The target is the periplasmic divalent cation tolerance protein.

Target sequence (residues carry no prefix): MSSQFCIVLTTCPTKKQAEKIASELVNLKLAACVQISQPISSFYHWEDEIVTDSEMHLVIKTMSNKLEQAYKLTLSMHPYDIPQWIILDNVSSSESYLNWIKSSLK

Starting antibody Fv (H: marks the heavy chain and L: the light, each numbered sequentially): VH: QVQLQESGPGLVKPSETLSLTCTVSGFSVSDHSLHWVRQAPGKGLEWLGVIRFLGETVYNTPFTSRLTISVDTSKNQFSLKLSSVTAADTAVYYCARQHRYWLYHWGQGTLVTVSS VL: EIVLTQSPDFQSVTPKEKVTITCRASQSDDILLHWYQQKPDQSPKLLIKHRDKLLSGIPSRFSGSGSGTDFTLTINSLEAEDAATYYCQQTWGPRWTFGQGTKLEIK

Structure prediction before any mutation:
Amino acid sequence: MSSQFCIVLTTCPTKKQAEKIASELVNLKLAACVQISQPISSFYHWEDEIVTDSEMHLVIKTMSNKLEQAYKLTLSMHPYDIPQWIILDNVSSSESYLNWIKSSLK
Amino acid sequence: QVQLQESGPGLVKPSETLSLTCTVSGFSVSDHSLHWVRQAPGKGLEWLGVIRFLGETVYNTPFTSRLTISVDTSKNQFSLKLSSVTAADTAVYYCARQHRYWLYHWGQGTLVTVSS
Amino acid sequence: EIVLTQSPDFQSVTPKEKVTITCRASQSDDILLHWYQQKPDQSPKLLIKHRDKLLSGIPSRFSGSGSGTDFTLTINSLEAEDAATYYCQQTWGPRWTFGQGTKLEIK
């Protein structure tokens, strides 16, 4: 069973928290790259009202065989009750970028 | 409707283990991060620890050797055990459910007195 | 461990006055700070999440502000029902902490 390139989308409340998660994922070779956005606005329902939060968006570049460990590590550091963890699989990339991803996770 | 209710003995002898249960309704204990907070009479709130929805626990530093938080999914309950208690452990004990990164739903609290 | 120090510990106040409570964190920027109200013999109630976000159903006379290590809860035009103990809480690290509390009492 071959591992596939995948992207994970997650959020957290502050830049320092995002940097901690990103640093640990890369250091432990559970992600090849983690990108952290400028703050985003999130709208959702809470107790029958729409609320707004400001949070950081993280884009995690990794391979499918790293996902379980990456999720567990992220949860161990994450302040949210149920953090976002959206997996985009079957992602195409240039051959050289995919090779870099694989090399970074060895 | 989300509800939490603490239960357990109101009196515990020194050196014994304090054991409390939080019974919940309106949600599953396995789907949320669940906290214990206590308040000694006339004193402030003291965070004790959390069990996260995948079973990981984090305890406040003074309690790492004495505190156990656990979940019983079949009874939809989570519990606190605090070993080797002293009079300093006399407090109202609250269970609470986390939403995002704050505490929103609380139990009504139960007083535990540590006395011979 | 992040220590939260509130000021004052106790304040006797007159209705309609503006009341300010401070919370100072011992270290770190980007503190995830919240404010709770606790009336006698009741469970704590969340008032303000993340510095300045007022929860639905909380009167608009309550507001929060601050950044870095210094945070403030303000009650504009105090009502008698606001007599309570107020706690700040941080949830930035894996271990959460509360401030020691500020008790407001009506003269």

All structures and changes in binding here are computed predictions, with no measurement to confirm them.

## Mutant 1: CDR-L1

Q: What consequence does L:Asp30Tyr have for binding?

A: Essentially none is predicted, and the parent sequence stays. The aspartate lies against the target's Thr14 and Lys16, while tyrosine keeps only Lys16. The larger ring finds no new partner.

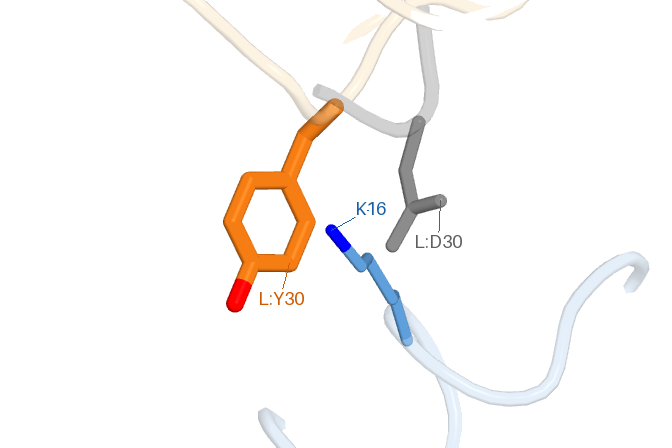
L:Asp30Tyr near target Lys16, with the old binder overlaid on the new pose; old side chains are gray, new ones orange and target residues blue. Throughout, dashed lines are the polar contacts of just the one model drawn; the text goes by what most predictions agree on, which may be fewer bonds.

## Mutant 2: CDR-H1 and CDR-H2

Q: Does H:Ser33Thr/H:Glu56Asp reduce binding?

A: No, predicted binding increases, and this becomes the parent sequence. H:Thr33 keeps serine's contact with Asp81 and adds a hydrogen bond to its backbone, perhaps because the extra methyl steadies the hydroxyl. H:Glu56 only grazes Ser76, and the shorter aspartate has no lasting contact. The new bond is a plausible cause, but neither mutation is tested alone.

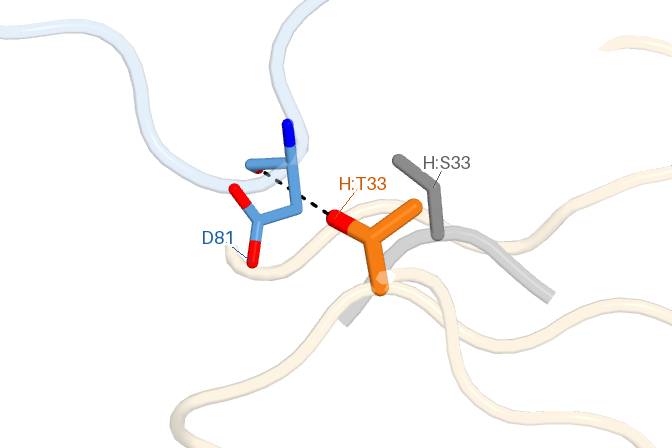
H:Ser33Thr beside target Asp81.

## Mutant 3: CDR-H3

Q: Which binds more tightly, H:His99Phe or the parent sequence?

A: Neither; they look equivalent in the prediction, so histidine stays. Both rings rest against Tyr44 and Trp46, but only histidine hydrogen-bonds to Tyr44. Phenylalanine's more hydrophobic surface may offset that loss.

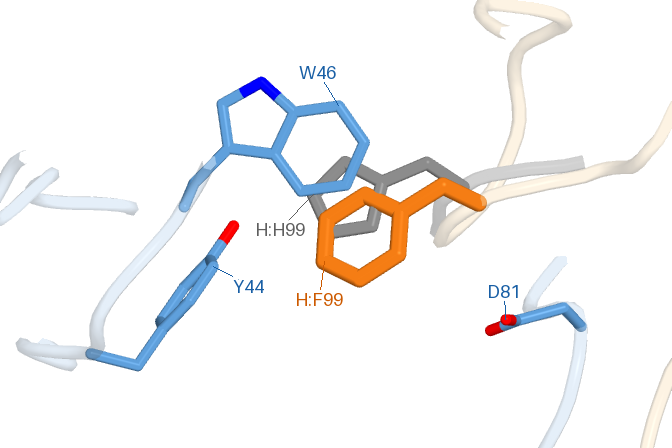
H:His99Phe with target Tyr44, Trp46 and Asp81.

## Mutant 4: CDR-H3

Q: Is complex formation favored or disfavored by H:Arg100Trp?

A: Neither, as modelled, and arginine is retained. Tryptophan gives up salt bridges to Asp53 and Glu55 and a hydrogen bond to Tyr80. It still lies against all three, hydrogen-bonds to Tyr44 and preserves the backbone bonds to Asp81. Broad aromatic contact apparently compensates for the missing charge.

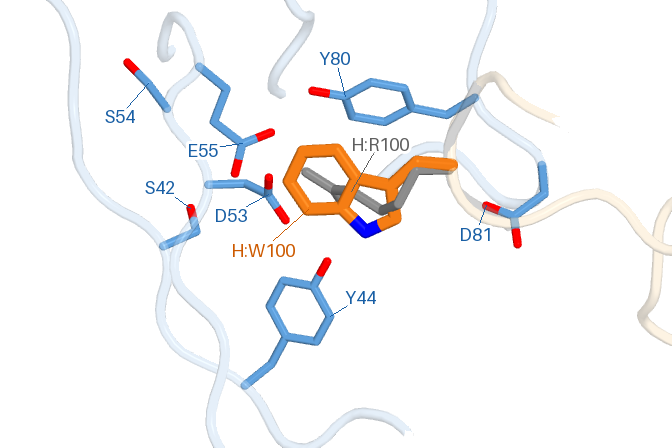
H:Arg100Trp among target Tyr44, Asp53, Glu55, Tyr80 and Asp81.

## Mutant 5: CDR-H1 and CDR-H3

Q: Does H:Thr33Gln/H:Gln98Met weaken the interaction?

A: Yes, it is predicted to, and the pair is dropped. H:Gln33 adds hydrogen bonds at Tyr80 and Asp81, but methionine cannot reproduce the bond from H:Gln98 to the Pro79 backbone. H:Arg52 also loses its bond to the Leu75 backbone. The losses may outweigh the gains, though neither mutation can be singled out.

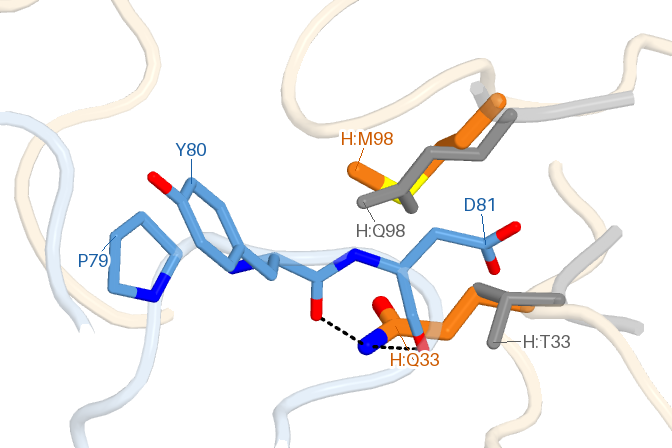
H:Thr33Gln/H:Gln98Met with target Pro79, Tyr80 and Asp81.

## Mutant 6: CDR-L3

Q: Does L:Thr91Val make the antibody bind better?

A: Yes, computed binding goes up, and valine joins the parent sequence. Threonine just brushes Pro79, whereas L:Val91 hydrogen-bonds to Gln17 through its backbone. L:Asp30 gains a bond to the Lys15 backbone and L:Leu32 reaches Thr14, although some heavy-chain contacts with Trp46 and Glu47 disappear. Replacing a hydroxyl with a methyl may help the light chain settle against the target.

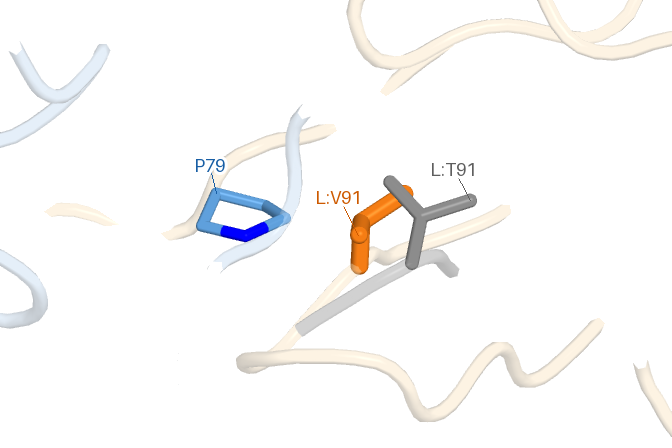
L:Thr91Val near target Pro79.

## Mutant 7: CDR-H3

Q: What does H:Tyr104Pro do to binding?

A: Predicted binding is about unchanged, and tyrosine stays. Either residue sits against Trp46, suggesting that this contact needs neither an aromatic ring nor a hydroxyl.

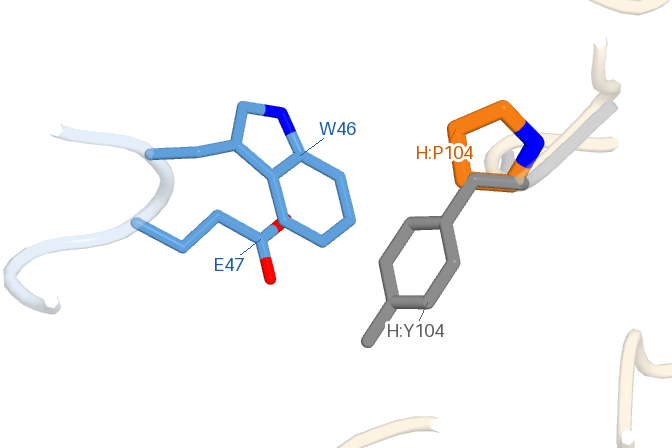
H:Tyr104Pro beside target Trp46 and Glu47.

## Mutant 8: CDR-H3 and CDR-L1

Q: Does H:Arg100Lys/L:Asp29Val reduce binding?

A: Yes, predicted binding falls sharply, and the parent sequence stands. Lysine forms a salt bridge with Asp53 in place of arginine's with Glu55, and loses the Tyr80 hydrogen bond and part of the backbone bonding to Asp81. Uncharged valine abolishes the salt bridge from L:Asp29 to Lys16. Since tryptophan is tolerated at H:100, arginine itself seems dispensable, but either mutation could be costly here.

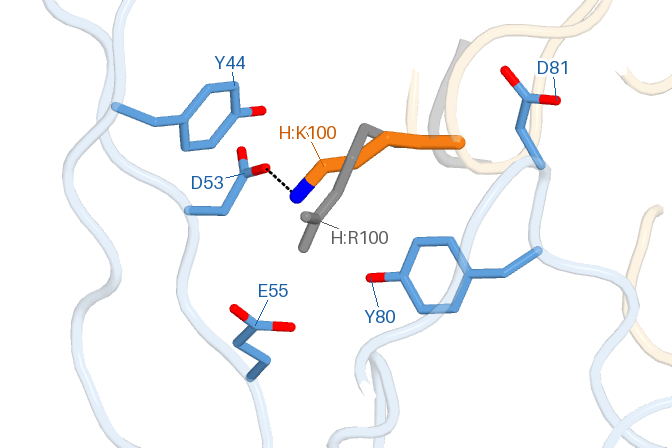
H:Arg100Lys among target Tyr44, Asp53, Glu55, Tyr80 and Asp81.

## Mutant 9: CDR-H3

Q: Which binds more tightly, H:His99Phe or the current parent sequence?

A: The mutant is predicted to, and it is carried forward. Histidine here touches and hydrogen-bonds to Trp46, while phenylalanine spans both Tyr44 and Trp46. H:Trp102 also meets Trp46, and H:Tyr101 settles against Asp53. The same mutation is neutral in mutant 3, before L:Val91 is present. The difference may be that phenylalanine now adds a Tyr44 contact that histidine no longer supplies.

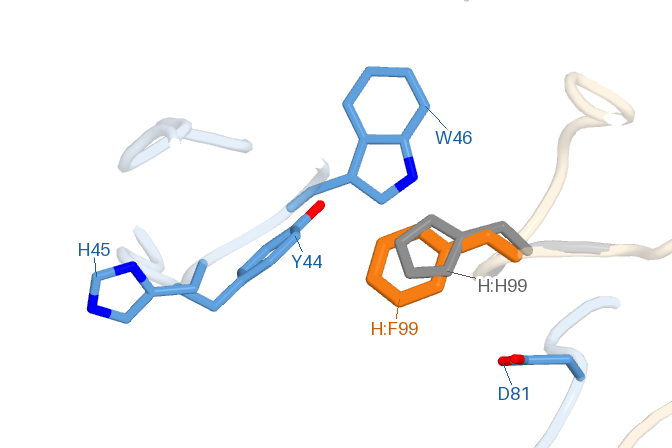
H:His99Phe with target Tyr44, His45, Trp46 and Asp81.

## Mutant 10: CDR-L2

Q: Does L:His50Thr favor or disfavor complex formation?

A: Neither, by the prediction, so it is not kept. Histidine only skims Pro13 and Thr14, and threonine has no persistent partner. There seems to be little here to lose.

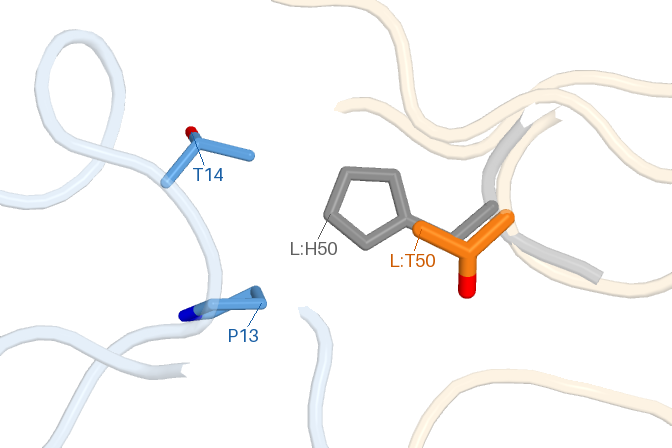
L:His50Thr near target Pro13 and Thr14.

## Mutant 11: CDR-H3

Q: Does H:Phe99Lys weaken the interaction?

A: Yes, the modelled interaction weakens, and phenylalanine remains. Lysine keeps Trp46 but loses Tyr44, and H:Tyr101 no longer rests against Asp53. A flexible, charged chain probably covers this aromatic patch less well than a flat ring.

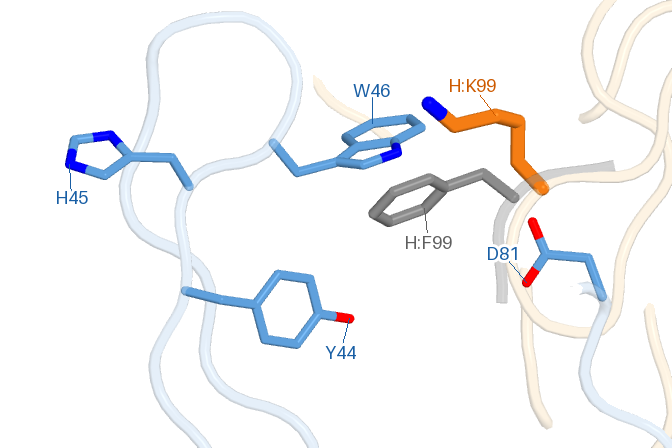
H:Phe99Lys with target Tyr44, His45, Trp46 and Asp81.

## Mutant 12: CDR-L3

Q: Does L:Val91Trp improve binding?

A: No, it is expected to bind worse, so valine stays. Tryptophan spreads over Gln17, Met77, His78 and Pro79, but the backbone bond to Gln17 goes. H:Tyr101 also loses Asp53, and H:Trp102 loses Trp46. The bulky ring may win local contact by shifting the wider interface.

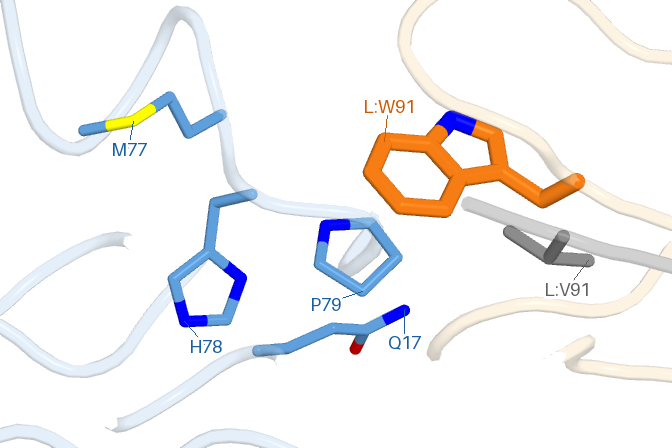
L:Val91Trp among target Gln17, Met77, His78 and Pro79.

## Mutant 13: CDR-L1 and CDR-L3

Q: What consequence does L:Asp29Val/L:Val91Thr have?

A: Predicted binding becomes much weaker, and both are discarded. Restoring threonine reverses the change in mutant 6 and removes the backbone bond to Gln17. L:Asp29 is only in marginal contact with Lys16 in this parent sequence, and valine loses even that. Both mutants containing L:Val29 fare badly, hinting that negative charge matters here, but that mutation is never isolated.

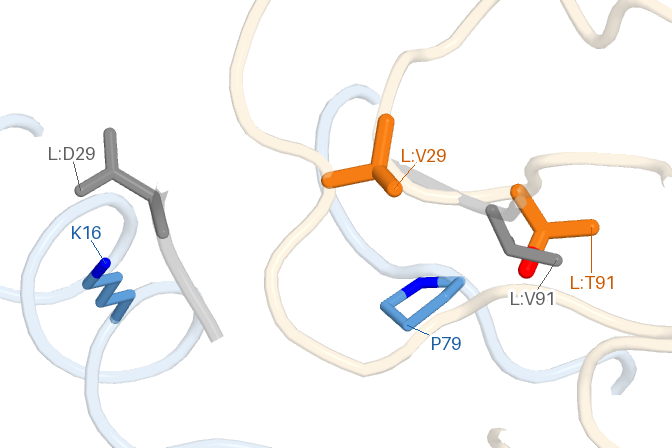
L:Asp29Val/L:Val91Thr with target Lys16 and Pro79.

## Mutant 14: CDR-H2

Q: Does H:Arg52Asp reduce binding?

A: No, computed binding holds, and the parent sequence is unchanged. Arginine leans on Leu75 and hydrogen-bonds to its backbone, whereas aspartate makes no stable contact. The contacts do not explain why this loss is tolerated.

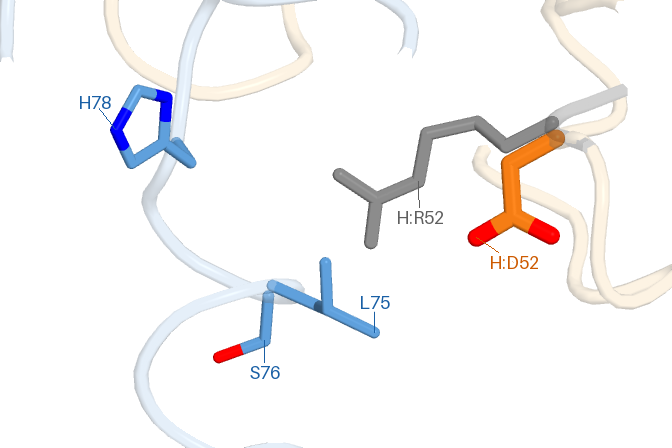
H:Arg52Asp near target Leu75, Ser76 and His78.

## Mutant 15: CDR-L3

Q: Which binds more tightly, L:Gly93Asn or the parent sequence?

A: The parent sequence is predicted to, and it is retained. Asparagine hydrogen-bonds to the backbones of Ser76, Met77 and His78, but forfeits glycine's backbone bond to Gln17. As in mutant 12, H:Tyr101 loses Asp53 and H:Trp102 loses Trp46. Glycine may permit a loop shape that suits both chains.

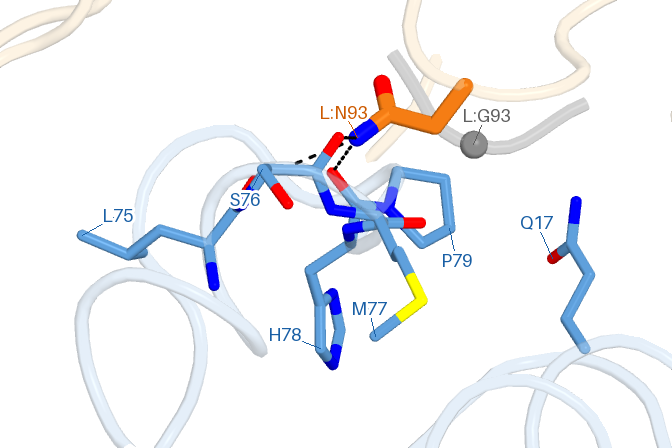
L:Gly93Asn with target Gln17 and Leu75 through Pro79.

## Mutant 16: CDR-H1 and CDR-L3

Q: Is complex formation favored or disfavored by H:Asp31Arg/L:Pro94Tyr?

A: Disfavored in the prediction, so neither is kept. Both residues at H:31 merely graze Ile82. L:Pro94 sits against Ser76 and Met77, whereas tyrosine makes only glancing contacts, and L:Val91 loses its bond to Gln17. Losing proline's rigidity is a plausible cause, though the charge reversal could also contribute.

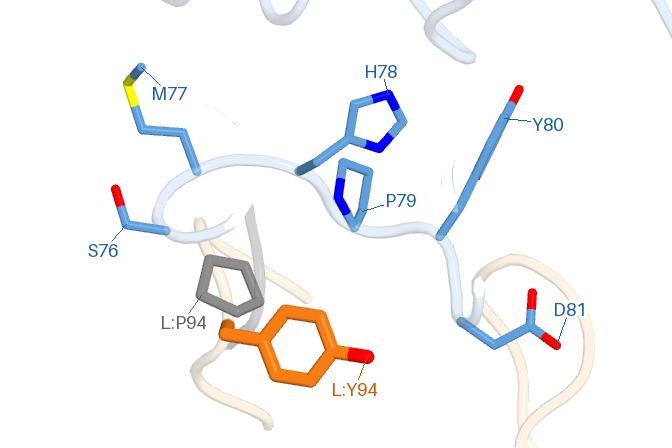
L:Pro94Tyr with target Ser76 through Asp81.

## What the target wants

The best design is mutant 9, which carries H:Ser33Thr/H:Glu56Asp/H:His99Phe/L:Thr91Val and is predicted to bind far better than the starting antibody.

Its sequence: VH: QVQLQESGPGLVKPSETLSLTCTVSGFSVSDHTLHWVRQAPGKGLEWLGVIRFLGDTVYNTPFTSRLTISVDTSKNQFSLKLSSVTAADTAVYYCARQFRYWLYHWGQGTLVTVSS VL: EIVLTQSPDFQSVTPKEKVTITCRASQSDDILLHWYQQKPDQSPKLLIKHRDKLLSGIPSRFSGSGSGTDFTLTINSLEAEDAATYYCQQVWGPRWTFGQGTKLEIK

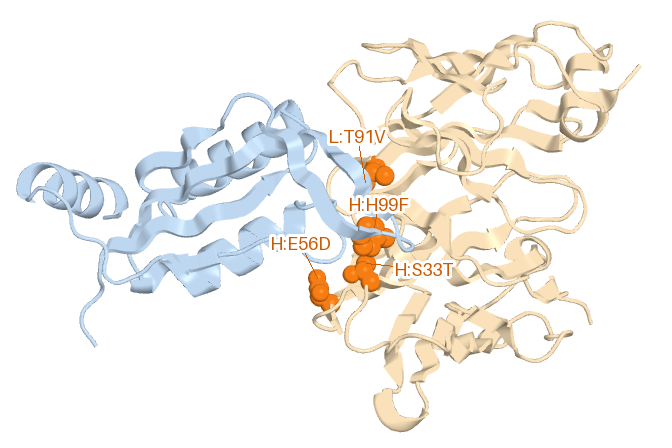
The final complex, with the target pale blue, the binder pale orange and side chains that differ from the start as orange spheres.

The predictions favor hydrogen bonds to the target's Pro79 to Asp81 loop, supplied by a small hydroxyl side chain at H:33, glutamine at H:98 and the backbone of H:100. Arginine at H:100 pairs with Glu55, though tryptophan serves about equally well. Tyr44 and Trp46 suit a hydrophobic ring at H:99 better than lysine. Tyrosine at H:101 seems worth keeping against Asp53, since every mutant of the best design with weaker predicted binding loses that packing.

On the light chain, the predictions favor valine at L:91 and glycine at L:93, whose backbones bond to Gln17, and more tentatively proline at L:94 and aspartate at L:29 near Lys16. H:52, H:104, L:30 and L:50 each tolerate the replacement tried. Larger side chains at L:91 and L:93 are best avoided, because those tried add local contacts while disturbing others and lowering predicted binding.